How do you grip a protein surface that is mostly helical and oily, with just a few charges? The site on this lipid/polyisoprenoid-binding YceI-like domain-containing protein from Eubacteriales mixes small alanine and glycine residues with leucines, a methionine and tyrosines, alongside an aspartate and an arginine. Our binder approaches it with 63 residues and two helices.

The target sequence: MQKAAITKAVVRASLAMAAEDARTLLGYTTASVCLEHSLQDNPVDVSITSTDPISTQVKNSSACKEIISEFKSYVKGKKLSARTTSGSTALNSSHDLTLAFNKVSYVASGTKNSKGVWTLKIKFKDTYDFDCDKWTNVKGFRAATINGLNSYGKYAQSIGAVVPYKIQIEVRTTFSE

The starting binder: MREIDDDDDDERRRERQRAFETIMERWAKFAELVEKLGDEPAVQAFLFLRKIIYFILFDYYFN

All structures and binding outcomes here are computed, and none is measured. Each candidate makes one mutation in the binder and is compared with the running best, initially the starting design.

## Tryptophan at 52

The binder's I52, on helix 2, rests against the target's G148 and L149. Will the target be bound less tightly after I52W? Yes, much less tightly, the prediction says. Tryptophan keeps both partners and adds the target's A144 and T145, but the binder's I53 loses target A18. The bulky ring probably pushes the helix out of its seat.

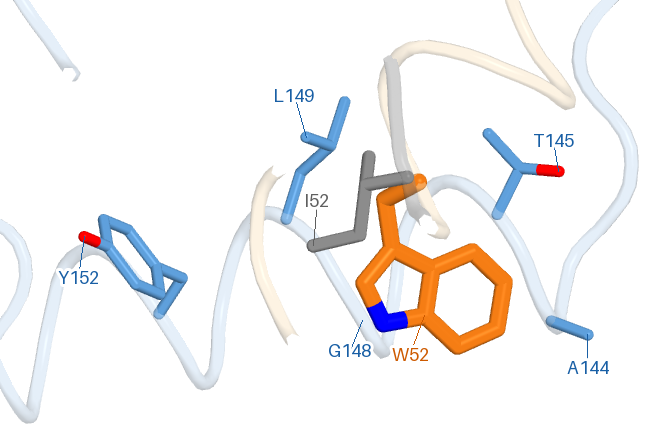
I52W beside target A144, T145, G148, L149 and Y152, with the old side chain gray, the new one orange and target residues blue. The close-ups each come from a single predicted structure, whose polar contacts are dashed; the text counts only contacts that most of the models share.

## Valine at 52

Does I52V, a smaller side chain against the same target G148 and L149, improve affinity? No, predicted affinity drops. Valine reaches both residues but, one carbon shorter, probably fills the space less well. Isoleucine stays.

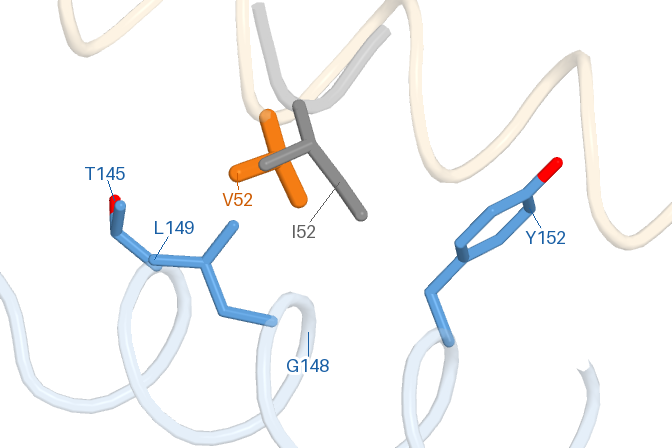
I52V with target T145, G148, L149 and Y152.

## Proline at 57

Further along helix 2, L57 lies against the target's L25 and L26. Will L57P let the binder engage more strongly? No, far less strongly in the model. Proline only grazes L25, and the binder's I56 loses target L149. Proline cannot donate a backbone hydrogen bond, so it likely distorts the helix as well as removing oily surface.

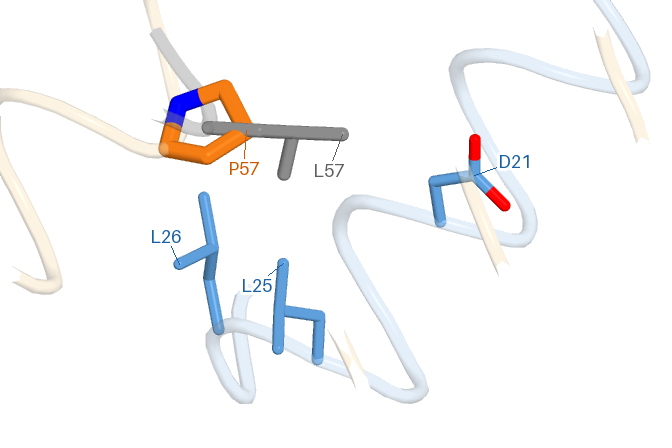
L57P with target D21, L25 and L26.

## Leucine at 23

On helix 1, I23 touches the target's L25. Will I23L loosen binding? Yes, the predicted hold is looser. Leucine leans on target D21 instead, while the binder's F30 picks up target S14. Trading an oily partner for a charged one is probably a poor exchange.

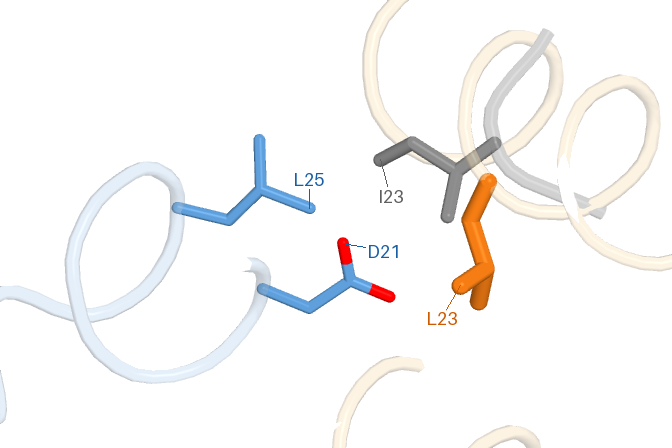
I23L with target D21 and L25.

## Tyrosine at 48

The binder's F48, on helix 2, meets the target's Y152. Does F48Y improve affinity? No, computed affinity is about steady. Tyrosine keeps Y152 and also touches target G148, but its hydroxyl seems to add little. The running best keeps phenylalanine.

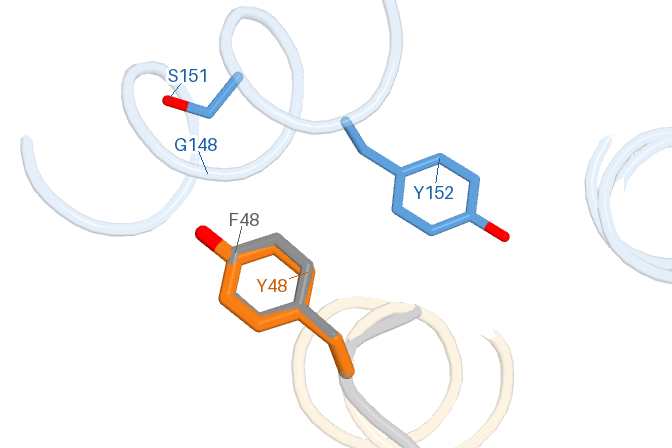
F48Y with target G148, S151 and Y152.

## Threonine at 49

Next door, L49 nestles among the target's S14, L15 and Y152. Will L49T make the binder engage more strongly? No, it is predicted to engage far less strongly. The model finds no reliable placement for the binder. Leucine spans two target helices here, and short, polar threonine probably cannot.

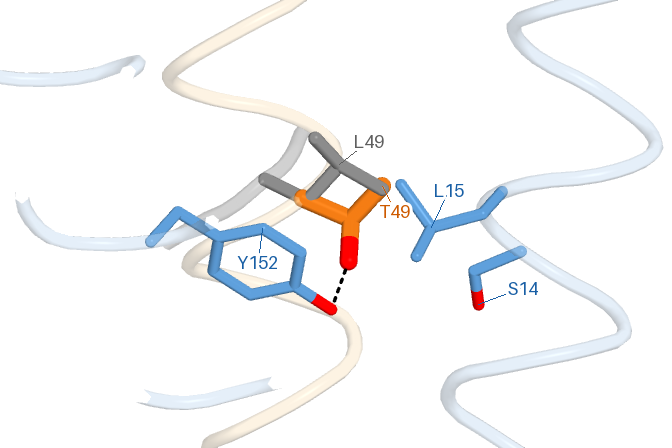
L49T with target S14, L15 and Y152.

## Tyrosine at 30

The binder's F30, on helix 1, covers the target's A13 and M17. Will the target be held less tightly after F30Y? No, about as tightly in the prediction. Tyrosine loses A13 but keeps M17, suggesting that the ring's contact with methionine matters more. F30 stays.

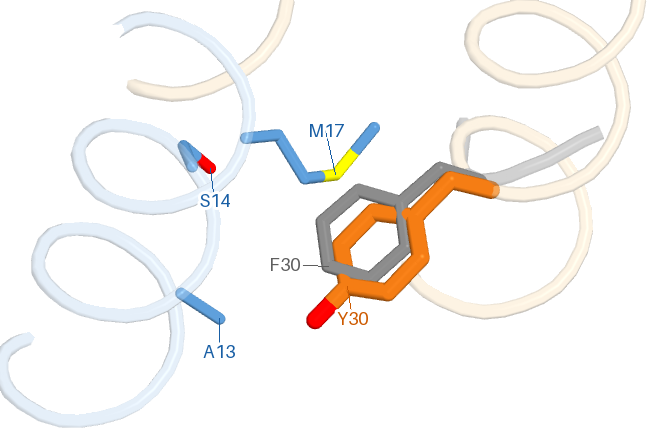
F30Y with target A13, S14 and M17.

## Glutamine at 53

I53, on helix 2, sits against the target's A18. Can I53Q raise affinity? No, modelled affinity falls. Glutamine keeps A18 and adds a hydrogen bond to target D21, but that bond may not repay the cost of taking a polar amide out of water.

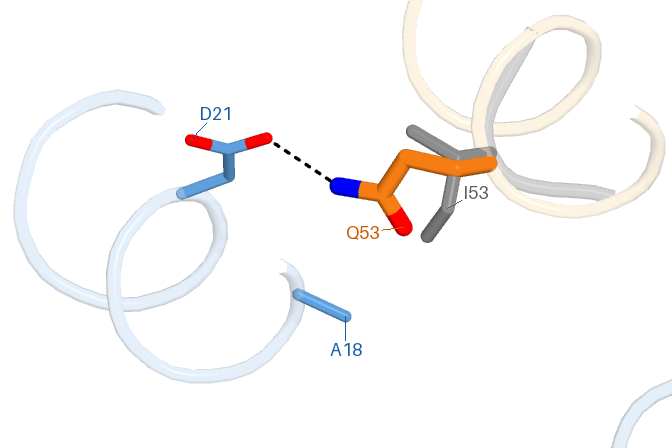
I53Q with target A18 and D21.

## Leucine at 63

The binder's last residue, N63, lies in a loop and just brushes the target's R142. Will N63L strengthen the interaction? No, predicted strength is about the same. Leucine finds no lasting partner, so this tail probably contributes little. Asparagine stays.

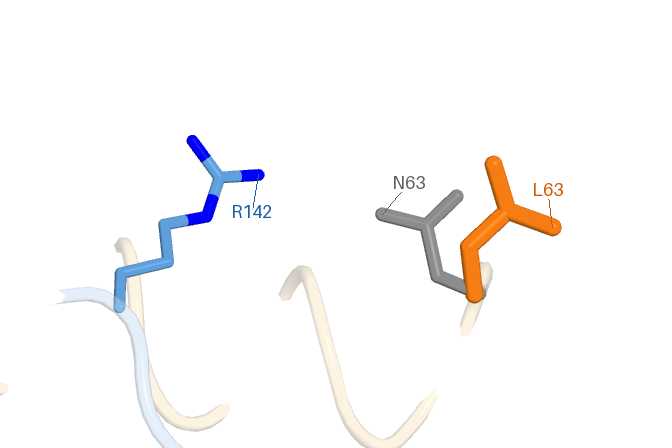
N63L with target R142.

## Lysine at 49

Back at L49, among the target's S14, L15 and Y152, will L49K weaken the hold? Yes, greatly, according to the prediction. As with threonine, the binder cannot be placed with confidence. Lysine has length but ends in a charge, so this spot seems to need oily character too.

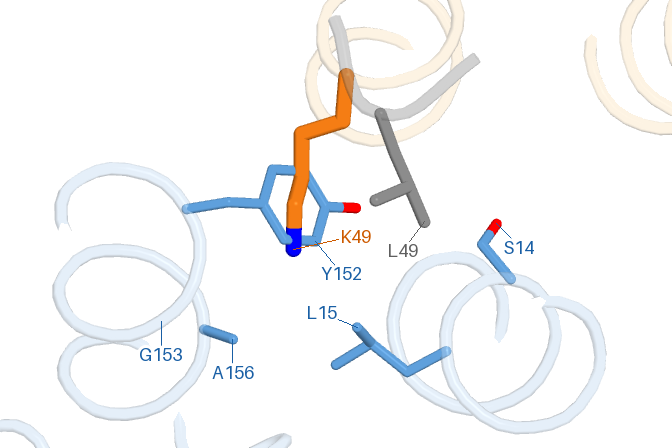
L49K laid onto the earlier design's pose, with target S14, L15, Y152, G153 and A156.

## Histidine at 60

Near the end of helix 2, Y60 hydrogen-bonds to the backbone of target L25 and rests on target L26. Does Y60H improve affinity? Yes, predicted affinity improves, and this candidate becomes the running best. Histidine makes the same contacts, so they don't explain the gain. Its smaller ring may simply fit more comfortably.

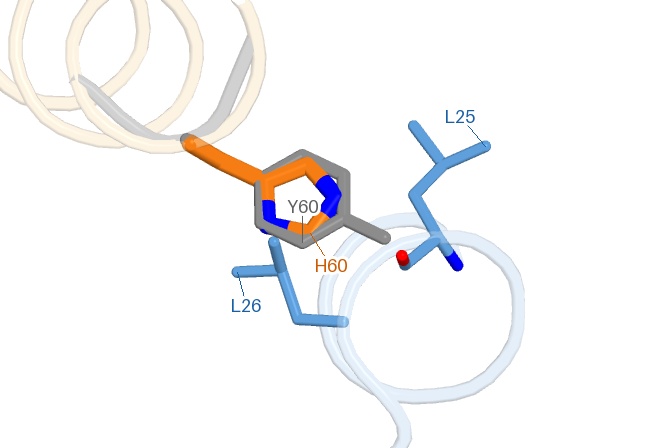
Y60H with target L25 and L26.

## Lysine at 60

The binder's H60 now holds that bond to target L25 and the contact with L26. Will H60K let it engage more strongly? No, less strongly, the model predicts. Lysine still touches L26 but loses the hydrogen bond, the likely cause. Histidine stays.

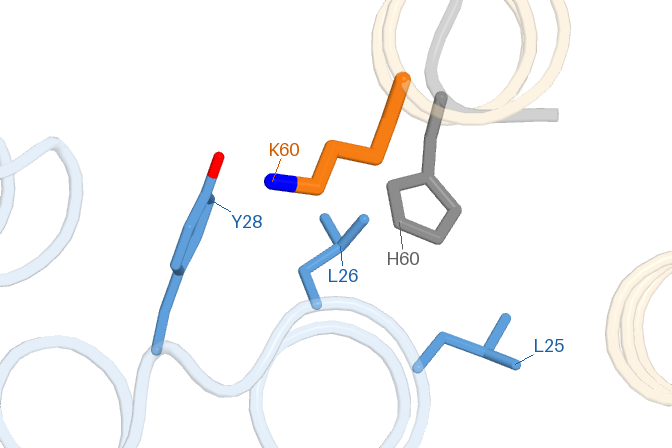
H60K with target L25, L26 and Y28.

## Tyrosine at 27

On helix 1, W27 lies against the target's M17 and A18 and hydrogen-bonds to its D21. Will binding be less tight after W27Y? No, it is predicted to be tighter, so Y27 joins H60 in the running best. Tyrosine gives up A18, keeps M17, and both rests against D21 and hydrogen-bonds to it. The binder's F46 now reaches M17 too, perhaps because the slimmer ring lets the helices settle closer.

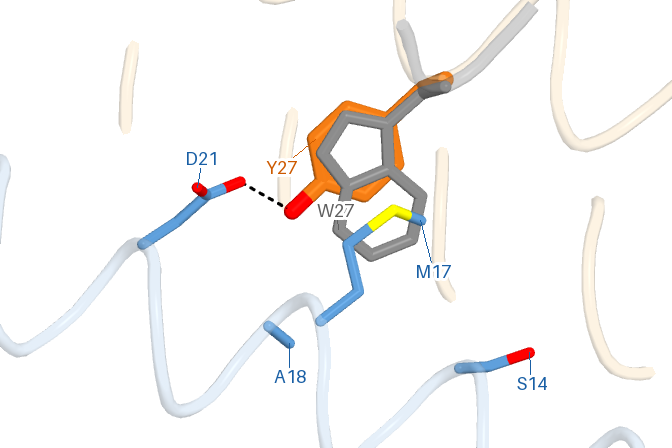
W27Y with target S14, M17, A18 and D21.

## Proline at 27

With Y27 set against target M17 and bonded to D21, does Y27P improve affinity? No, computed affinity drops steeply. Proline hardly meets M17 and loses D21. The binder's T22 and F30 gain contacts, but its F46 loses target M17, I56 loses target T145, and H60 loses its hydrogen bond. Removing the ring and straining helix 1 probably shifts the whole binder.

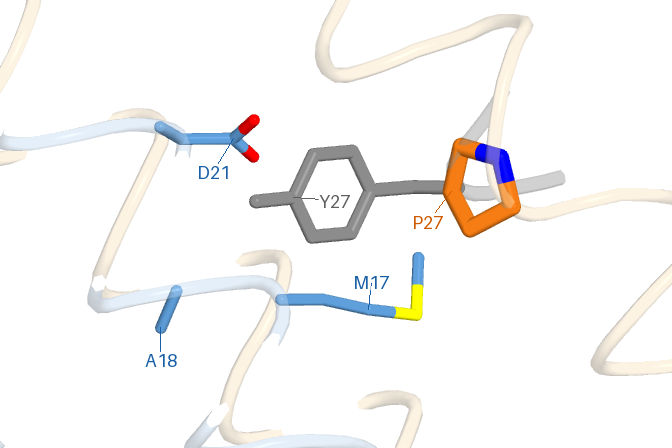
Y27P with target M17, A18 and D21.

## Glycine at 45

The binder's A45, on helix 2, tucks against the target's Y155. Will A45G make for stronger engagement? No, the prediction is far weaker. Glycine loses Y155 and only skims target Y152, though the binder's F30 and D39 gain contacts. Alanine's methyl group likely both fills a small gap and steadies the helix.

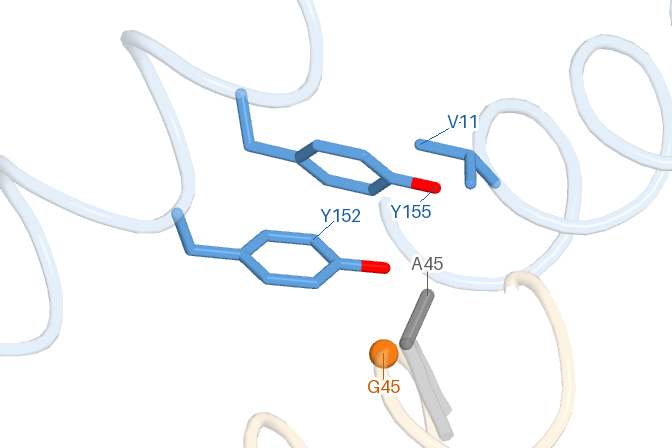
A45G with target V11, Y152 and Y155.

## Lysine at 60, with Y27 present

H60 still bonds to the backbone of target L25 and touches L26. Will H60K loosen binding in this background? Yes, and this time the predicted loss is large. Again lysine keeps L26 and drops the hydrogen bond, though the contacts don't explain why the penalty is greater.

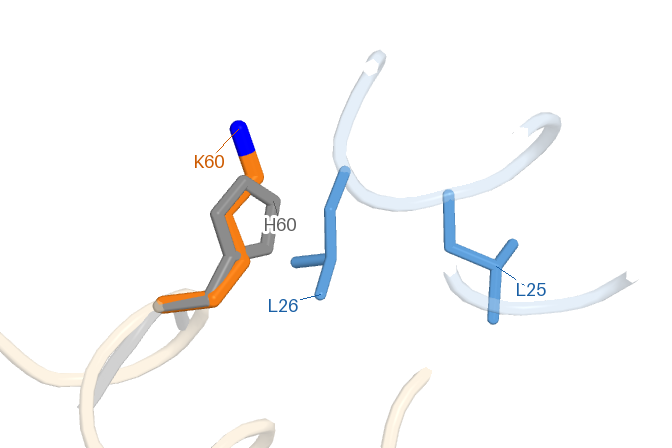
H60K with target L25 and L26.

## Asparagine at 30

In the running best, F30 rests on the target's M17. Does F30N improve affinity? No, predicted affinity declines. Asparagine scarcely reaches M17, and the binder's Y27 no longer lies against target D21. Since tyrosine was tolerated here, a broad ring over the methionine seems to be what counts.

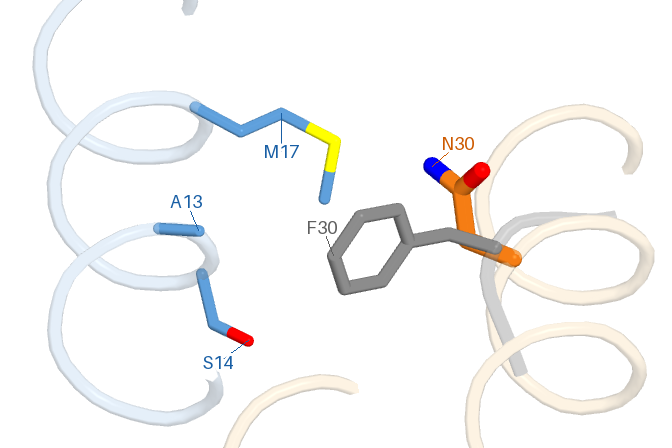
F30N with target A13, S14 and M17.

## What this target wants

The best design overall carries Y60H and W27Y. It is predicted to bind far better than the start, with a confidently modelled interface.

Its sequence: MREIDDDDDDERRRERQRAFETIMERYAKFAELVEKLGDEPAVQAFLFLRKIIYFILFDHYFN

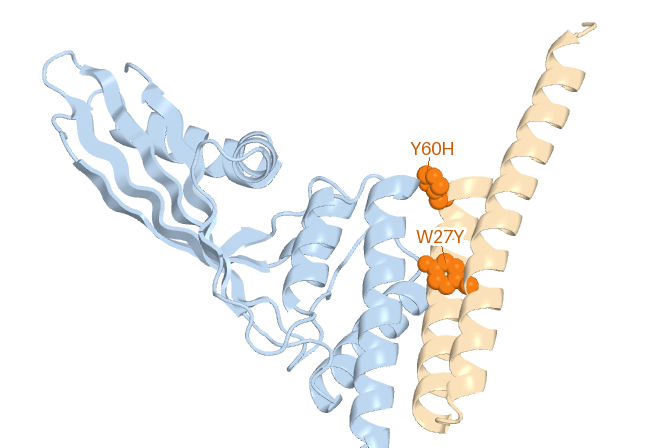
The final complex, with the target pale blue, the binder pale orange and side chains that differ from the start as orange spheres.

The predictions favor a closely fitted, oily face on binder helix 2: leucine at 49 among target S14, L15 and Y152, isoleucine at 52 against G148 and L149, isoleucine at 53 on A18, leucine at 57 on L26, and alanine at 45 under Y155. Binder position 48 accepts phenylalanine or tyrosine. On helix 1, they favor isoleucine at 23 against target L25 and either of those aromatic rings at 30 over M17.

The favored polar contacts come from modest rings: binder Y27 bonding to target D21, and binder H60 to the backbone of target L25. Salt bridges from binder R26 to target D21 and binder D59 to target R142 persist, but were never varied.

The predictions argue against proline in these helices, glycine at 45, lysine at 60, polar replacements at 30, 49 and 53, and either tryptophan or valine at 52. Extra contacts alone are a poor guide, since several candidates gain some and are still predicted to bind less well.